Client: The target is an RNA methyltransferase from Bacteroidota.

Target sequence: MAFDSYQLERITQVLKARKVPFLAKSMMGGQVVIVDDKMLLGLDQDKNTKENRLMARIGEEAFSEAIKKPGCRLMDFTGRPMKGFVYVYPEGFDLDTDLEHWIDLALAFNPKAKKSKK

Starting minibinder: SVVDDGVAAFRKEVRPTRDLNDMYALGYKYIGKIMRAFLRSGDTSATEADVFQEAWDRFDDAVNEHHRALQ

Folding the sequences together gives this model.
């Protein structure tokens, strides 16, 4: 299991500043940040390079543009790209404004999937 | 369900695995298989994200169960 607790703190401080309720818990060797009972972001380390990386759930609408951003890669740990999910490596989130961008994209999507009419 | 089937297959294949990181890698492999099976099924009663979150939870449990059993 590996994740950088400093990166988790960066994420949670942004969510606190935006007054977004969240839960962080250990899963699959890293951390998962949950908002509205659904995965918002994951945080772990690449097994081969030991780099910190984000897993961001941003939805299919944002996916094609997001994948063009520096440090953003297909989420292919499953052998198949998962549309609506991306990995983001340190080039893409080391700057605070870049991290906030990914969090904001994930936050924008999160209620859309869960807000299907009851 | 596709998740139940995937977890059962994982539990059989993981038996000889002793390294925790290899257990995670196998778990991720099976999550991928579940997601492909779900997408091919045409099921619209659940979202891709819901199935992924369920699979993620179930495989975390299964990995920890297997690793604990080796202790």
């Amino acid at each position: 299991m590996a994740f950088d607790s400093y990166q988790l703190e960066r994420i949670t401080q942004v969510l606190k500043a935006r007054k977004v309720p969240f839960l962080a818990k250990s899963m699959m060797g890293g951390q998962v940040v949950i908002v509205d009972d659904k995965m918002l972001l994951g945080l772990d380390q690449d097994k081969n390079t030991k780099e910190n990386r984000l897993m961001a759930r941003i939805g299919e609408e944002a996916f094609s543009e997001a994948i063009k951003k520096p440090g953003c890669r297909l989420m292919d740990f499953t052998g198949r790209p998962m549309k609506g999910f991306v990995y983001v490596y340190p080039e893409g989130f080391d700057l605070d404004t870049d991290l906030e961008h990914w969090i904001d994209l994930a936050l924008a999507f999160n209620p859309k999937a869960k807000k299907s009419k009851k | 369900s596709v998740v139940d089937d995937g977890v059962a297959a994982f539990r059989k294949e993981v038996r000889p695995t002793r390294d925790l990181n290899d257990m995670y890698a196998l778990g991720y492999k099976y999550i991928g298989k579940i997601m492909r099976a779900f997408l091919r099924s045409g099921d619209t009663s659940a979202t891709e994200a819901d199935v992924f979150q369920e699979a993620w939870d179930r495989f975390d449990d299964a990995v920890n169960e297997h690793h604990r059993a080796l202790q």

Consultant: Every structure and binding effect discussed here is predicted by computation, not measured.

Client: What does Y28F, in the binder's second helix, do in the first round?

Consultant: It ranks about the same, so the starting design remains the template. Phenylalanine lies against the target's Met28 and Phe77 just as tyrosine does, suggesting that the hydroxyl adds little. New contacts elsewhere, with target Lys114 and Met39, bring no evident benefit.

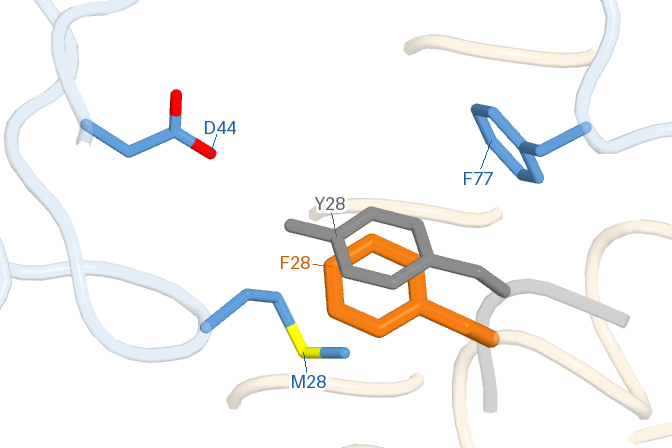
Y28F is shown near target Met28 and Phe77, with the old side chain gray, the new one orange and target residues blue. Each close-up shows one of several predicted models, with close polar atoms joined by dashes; the text counts only contacts that most of the models share.

Client: And W56F, in the third helix?

Consultant: Predicted affinity rises, and this becomes the template. The binder's Trp56 sits among target Met27, Met28, Val32, Met39 and Met55, and phenylalanine keeps all but Met55. The smaller ring may fit this methionine-rich surface more comfortably, though the contacts alone don't explain the gain.

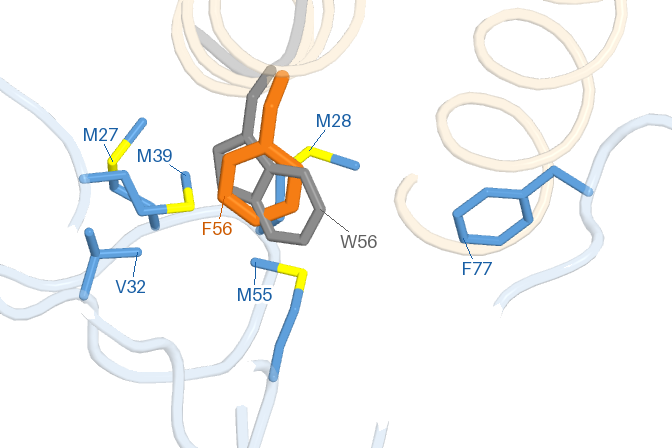
W56F is shown among target Met27, Met28, Val32, Met39 and Met55.

Client: How does L39F/E48F fare?

Consultant: It underperforms in silico. Binder position 39, in the second helix, still touches target Arg80. In the third helix, Glu48 gives up a salt bridge to that arginine for a ring with no stable partner. That loss may outweigh any relief of repulsion from target Glu60, but neither edit can be blamed alone.

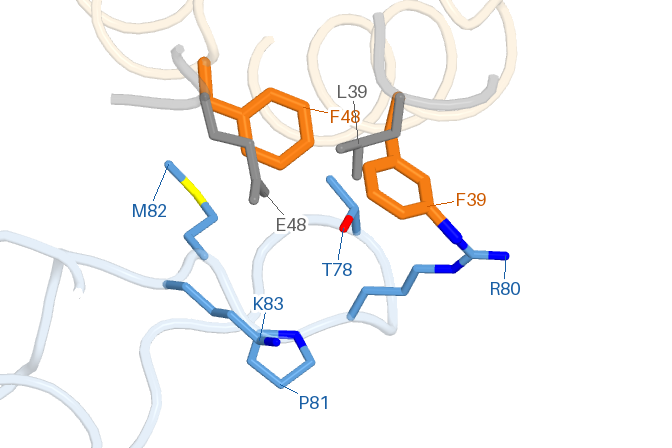
L39F/E48F appears beside target Thr78, Arg80 and Met82.

Client: What about R36M, in the second helix?

Consultant: Predicted affinity holds level, and the template stays. Methionine keeps the contact with target Thr78 but loses arginine's hydrogen bond to the Phe77 backbone. Binder Gln53 also loses its bond to target Arg57, so neither bond seems essential.

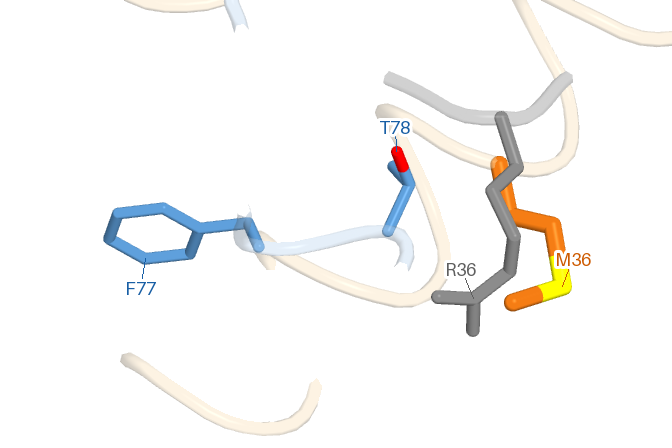
R36M is drawn with target Phe77 and Thr78.

Client: What happens with L39A?

Consultant: The ranking hardly moves. Alanine still reaches target Arg80, so the bulk of the binder's Leu39 appears to contribute little. The template keeps leucine.

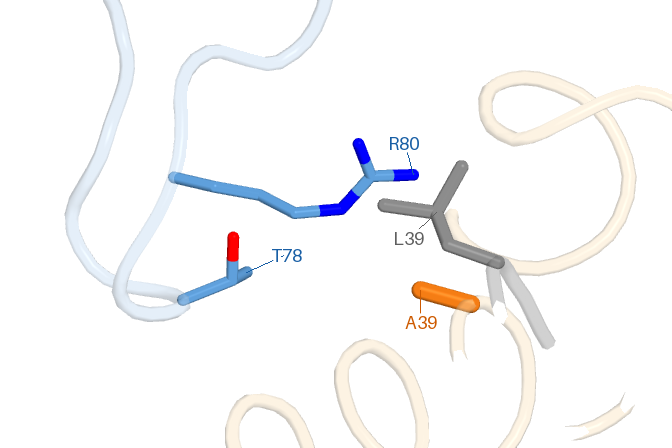
L39A is shown next to target Thr78 and Arg80.

Client: And the round with Y28A/F52L?

Consultant: It ranks worse, and the binder's placement becomes too uncertain to describe new contacts. In the template, Tyr28 rests on target Met28, while Phe52, in the third helix, nestles among target Met55, Met75, Phe77, Met82 and Phe85. Removing both rings probably strips away important hydrophobic packing, though their shares cannot be separated.

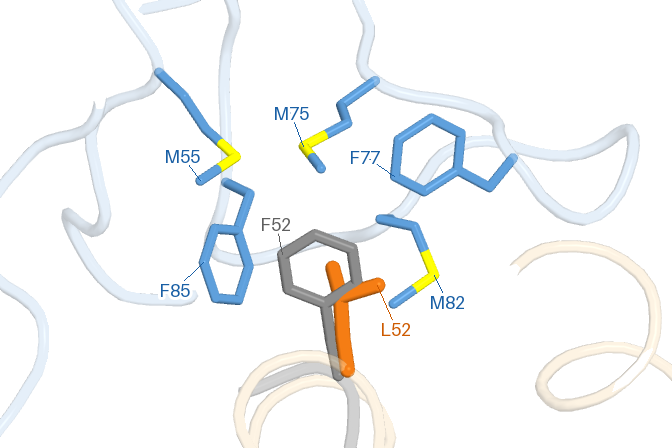
F52L is shown among target Met55, Met75, Phe77, Met82 and Phe85.

Client: What does a negative charge do, with L39D?

Consultant: The modelled interaction is about as strong as before, so the edit is not kept. Binder Asp39 forms a salt bridge with target Arg80, but binder Glu48 loses its own while gaining contact with target Met82. The arginine seems simply to exchange partners.

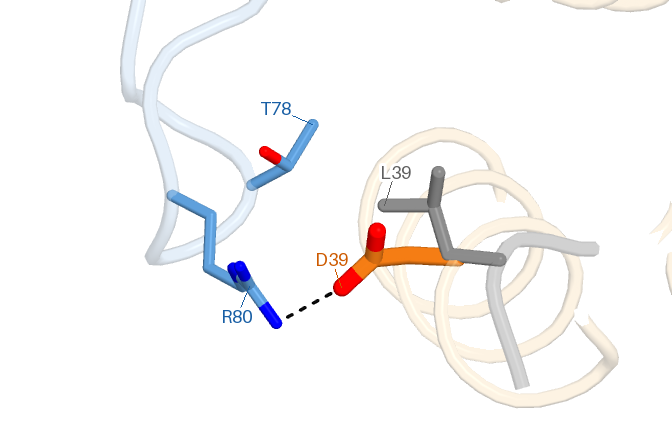
L39D appears with target Thr78 and Arg80.

Client: How about Q53E, in the third helix?

Consultant: It ranks level with the template, which stays. Binder Gln53 hydrogen-bonds to the target's Met39 backbone, Arg57 and Ser116. Glutamate keeps the backbone bond, leans on Lys38 and Met39 and forms a salt bridge with Arg57, but loses Ser116. These changes may roughly cancel.

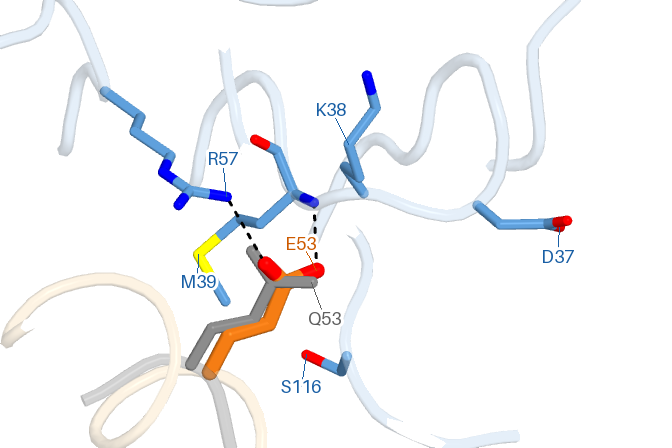
Q53E is drawn with target Lys38, Met39, Arg57 and Ser116.

Client: And D57F, one turn along that helix?

Consultant: Predicted affinity rises sharply, and the template now carries W56F/D57F. Binder Asp57 touches target Met27 and hydrogen-bonds to Ser116. Phenylalanine contacts both and also reaches Ile34 and Met39. A ring likely suits this largely nonpolar patch better than a carboxylate, which is costly to remove from water. The gain comes even though binder Glu48 loses its salt bridge to target Arg80.

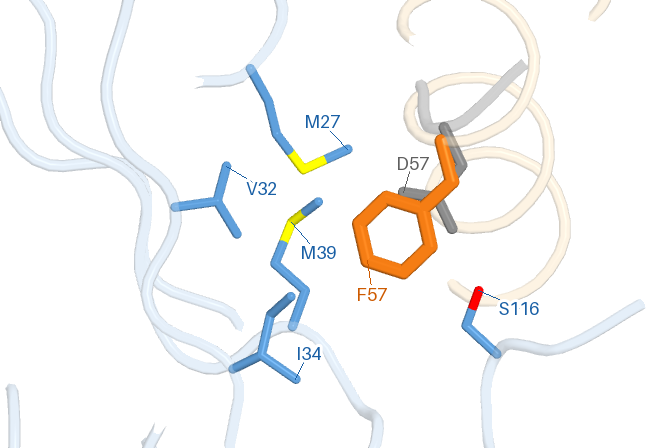
D57F is shown among target Met27, Ile34, Met39 and Ser116.

Client: What comes of D50K, also in the third helix?

Consultant: It is predicted to destabilize the complex. Binder Asp50 pairs with target Arg57 and lies against Lys114, whereas lysine only grazes Arg57, Lys115 and Lys117. Binder Gln53 also loses a hydrogen bond to the target's Lys114 backbone. The likely cause is trading a salt bridge for a positive charge in already positive surroundings.

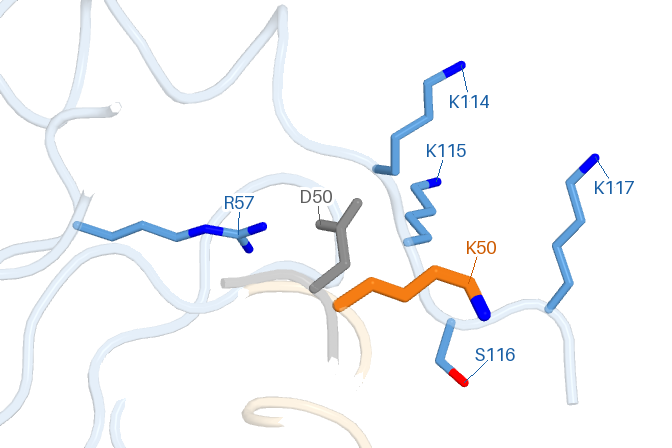
D50K appears near target Arg57, Lys114, Lys115 and Lys117.

Client: How does Q53E do on the current template?

Consultant: Again predicted affinity is essentially unchanged, and glutamine stays. Glutamate turns the hydrogen bond with target Arg57 into a salt bridge and bonds to Ser116, but gives up the Lys114 backbone. It looks like another even trade.

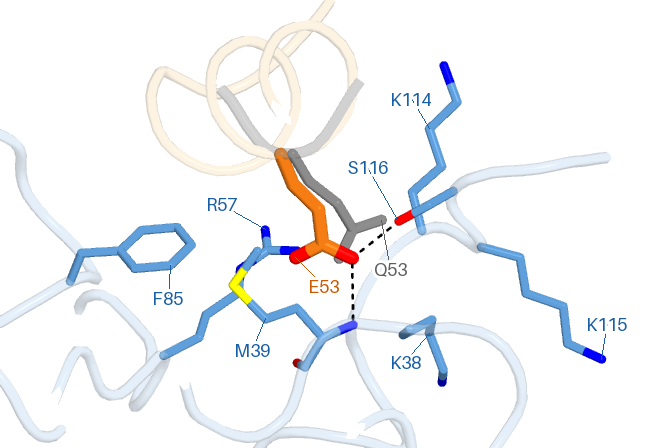
Q53E is shown with target Met39, Arg57, Lys114 and Ser116.

Client: What about Q53H/F59Y, both in the third helix?

Consultant: The modelled interaction gets weaker. Histidine keeps the bond to the target's Met39 backbone but loses those to Arg57 and the Lys114 backbone. Binder Tyr59 touches target Met28 as phenylalanine does. The lost polar contacts are a plausible cause, but the added hydroxyl cannot be ruled out.

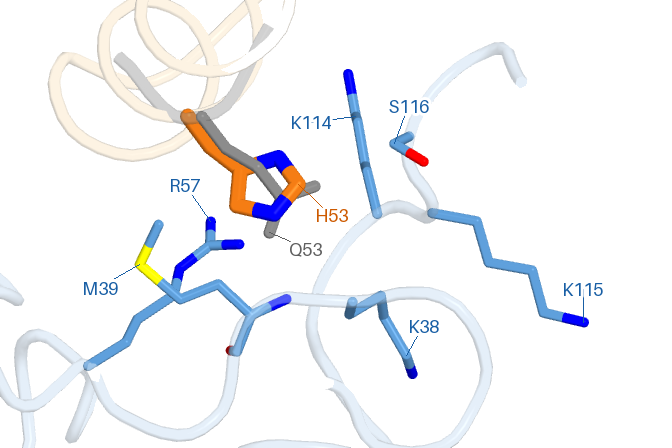
Q53H is drawn beside target Met39, Arg57, Lys114 and Ser116.

Client: And Y24F, in the second helix?

Consultant: It performs on a par with the template in silico and is not carried forward. Either ring covers target Met28 and Gly29, so this hydroxyl appears dispensable.

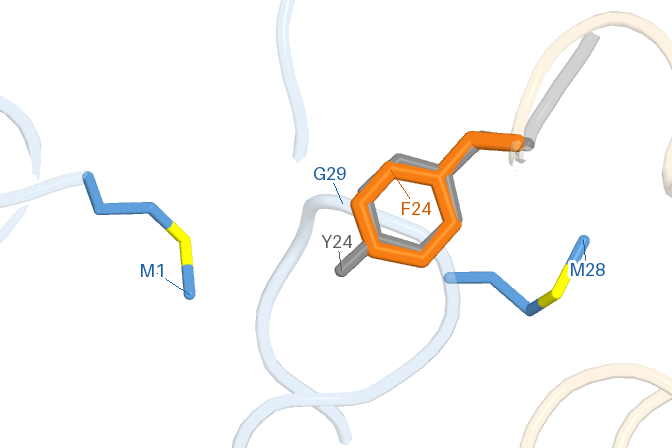
Y24F is shown against target Met28 and Gly29.

Client: What does Y28F do now that W56F/D57F is in place?

Consultant: The ranking is much the same, so tyrosine stays. Here binder Tyr28 hydrogen-bonds to the backbone of target Met28. Phenylalanine cannot, but it keeps touching Met28 and adds Phe77, which may compensate.

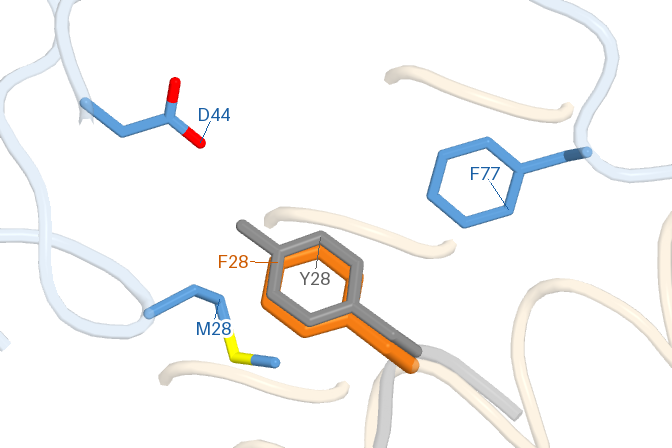
Y28F appears with target Met28 and Phe77.

Client: How does A49Y, early in the third helix, turn out?

Consultant: Predicted affinity falls. Binder Ala49 meets target Phe85, and tyrosine extends to Gly84 and Phe109 as well. However, binder Gln53 loses its bond to the target's Lys114 backbone, and binder Phe57 loses touch with target Met39. The larger side chain may nudge the helix out of its seat.

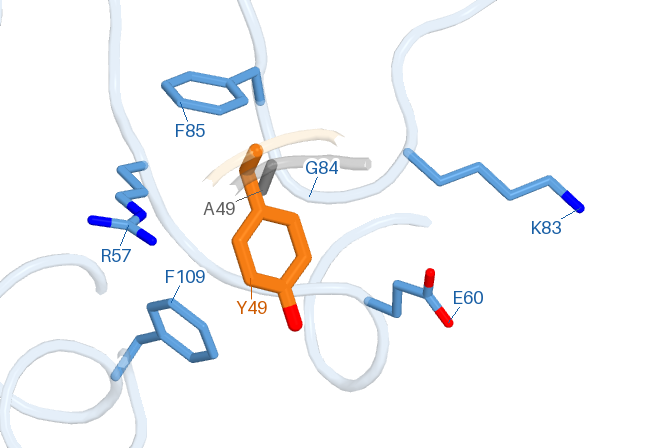
A49Y is drawn near target Gly84, Phe85 and Phe109.

Client: And the round with M35N/F59L?

Consultant: It outperforms the template in silico, and both edits are kept. Binder Asn35, in the second helix, touches target Thr78 as methionine does, while binder Leu59 only brushes target Met28. Elsewhere, binder Glu48 regains its salt bridge with target Arg80, binder Phe52 reaches target Met39, and binder Arg36 swaps packing against target Thr78 for a bond to its backbone. Binder Gln53 loses its bond to target Arg57. The gain may reflect a small resettling of the interface, and neither edit can take sole credit.

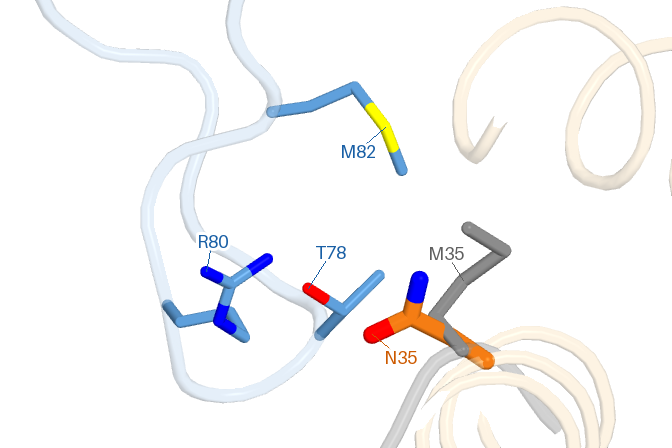
M35N is shown beside target Thr78, Arg80 and Met82.

Client: Which design ranks best overall?

Consultant: The one carrying M35N/W56F/D57F/F59L, which ranks far better than the start and has a confidently predicted interface.

Its sequence: SVVDDGVAAFRKEVRPTRDLNDMYALGYKYIGKINRAFLRSGDTSATEADVFQEAFFRLDDAVNEHHRALQ

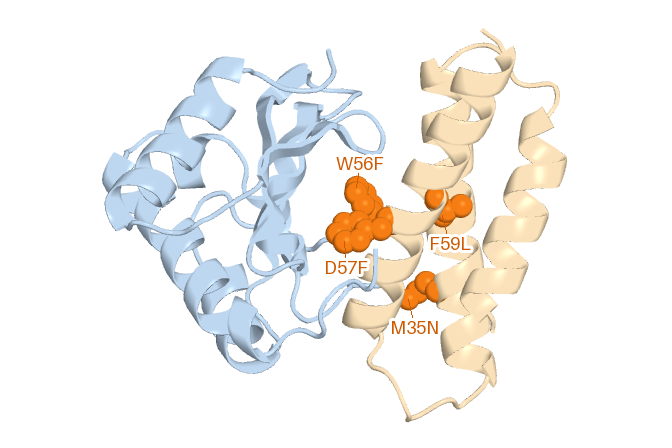
The whole final complex is shown with the target pale blue, the binder pale orange and the side chains of M35N/W56F/D57F/F59L as orange spheres.

Client: So what does this target want from a binder?

Consultant: The predictions favor a hydrophobic face on the third helix, with Phe52, Phe56 and Phe57 set against the target's methionine-rich surface. Phenylalanine is preferred to tryptophan at 56 and strongly preferred to aspartate at 57, while the case for Phe52 rests on its contacts and a paired edit. On the second helix, rings at 24 and 28 cover target Met28, and tyrosine or phenylalanine serves about equally.

Around that core, they favor polar binder residues: aspartate at 50 facing target Arg57, and glutamine or glutamate at 53 bonding to the target's Met39 backbone. Binder Asp60 bonds to the target's Met28 backbone, though no edit probes it. Position 49 does better with alanine than tyrosine, whereas 36 and 39 tolerate the single edits tried.

The predictions argue against a positive charge at 50, a bulky ring at 49, removing the rings at 28 and 52 together, and the pairs L39F/E48F and Q53H/F59Y. They also give little reward for a new salt bridge or extra contact that displaces an existing one.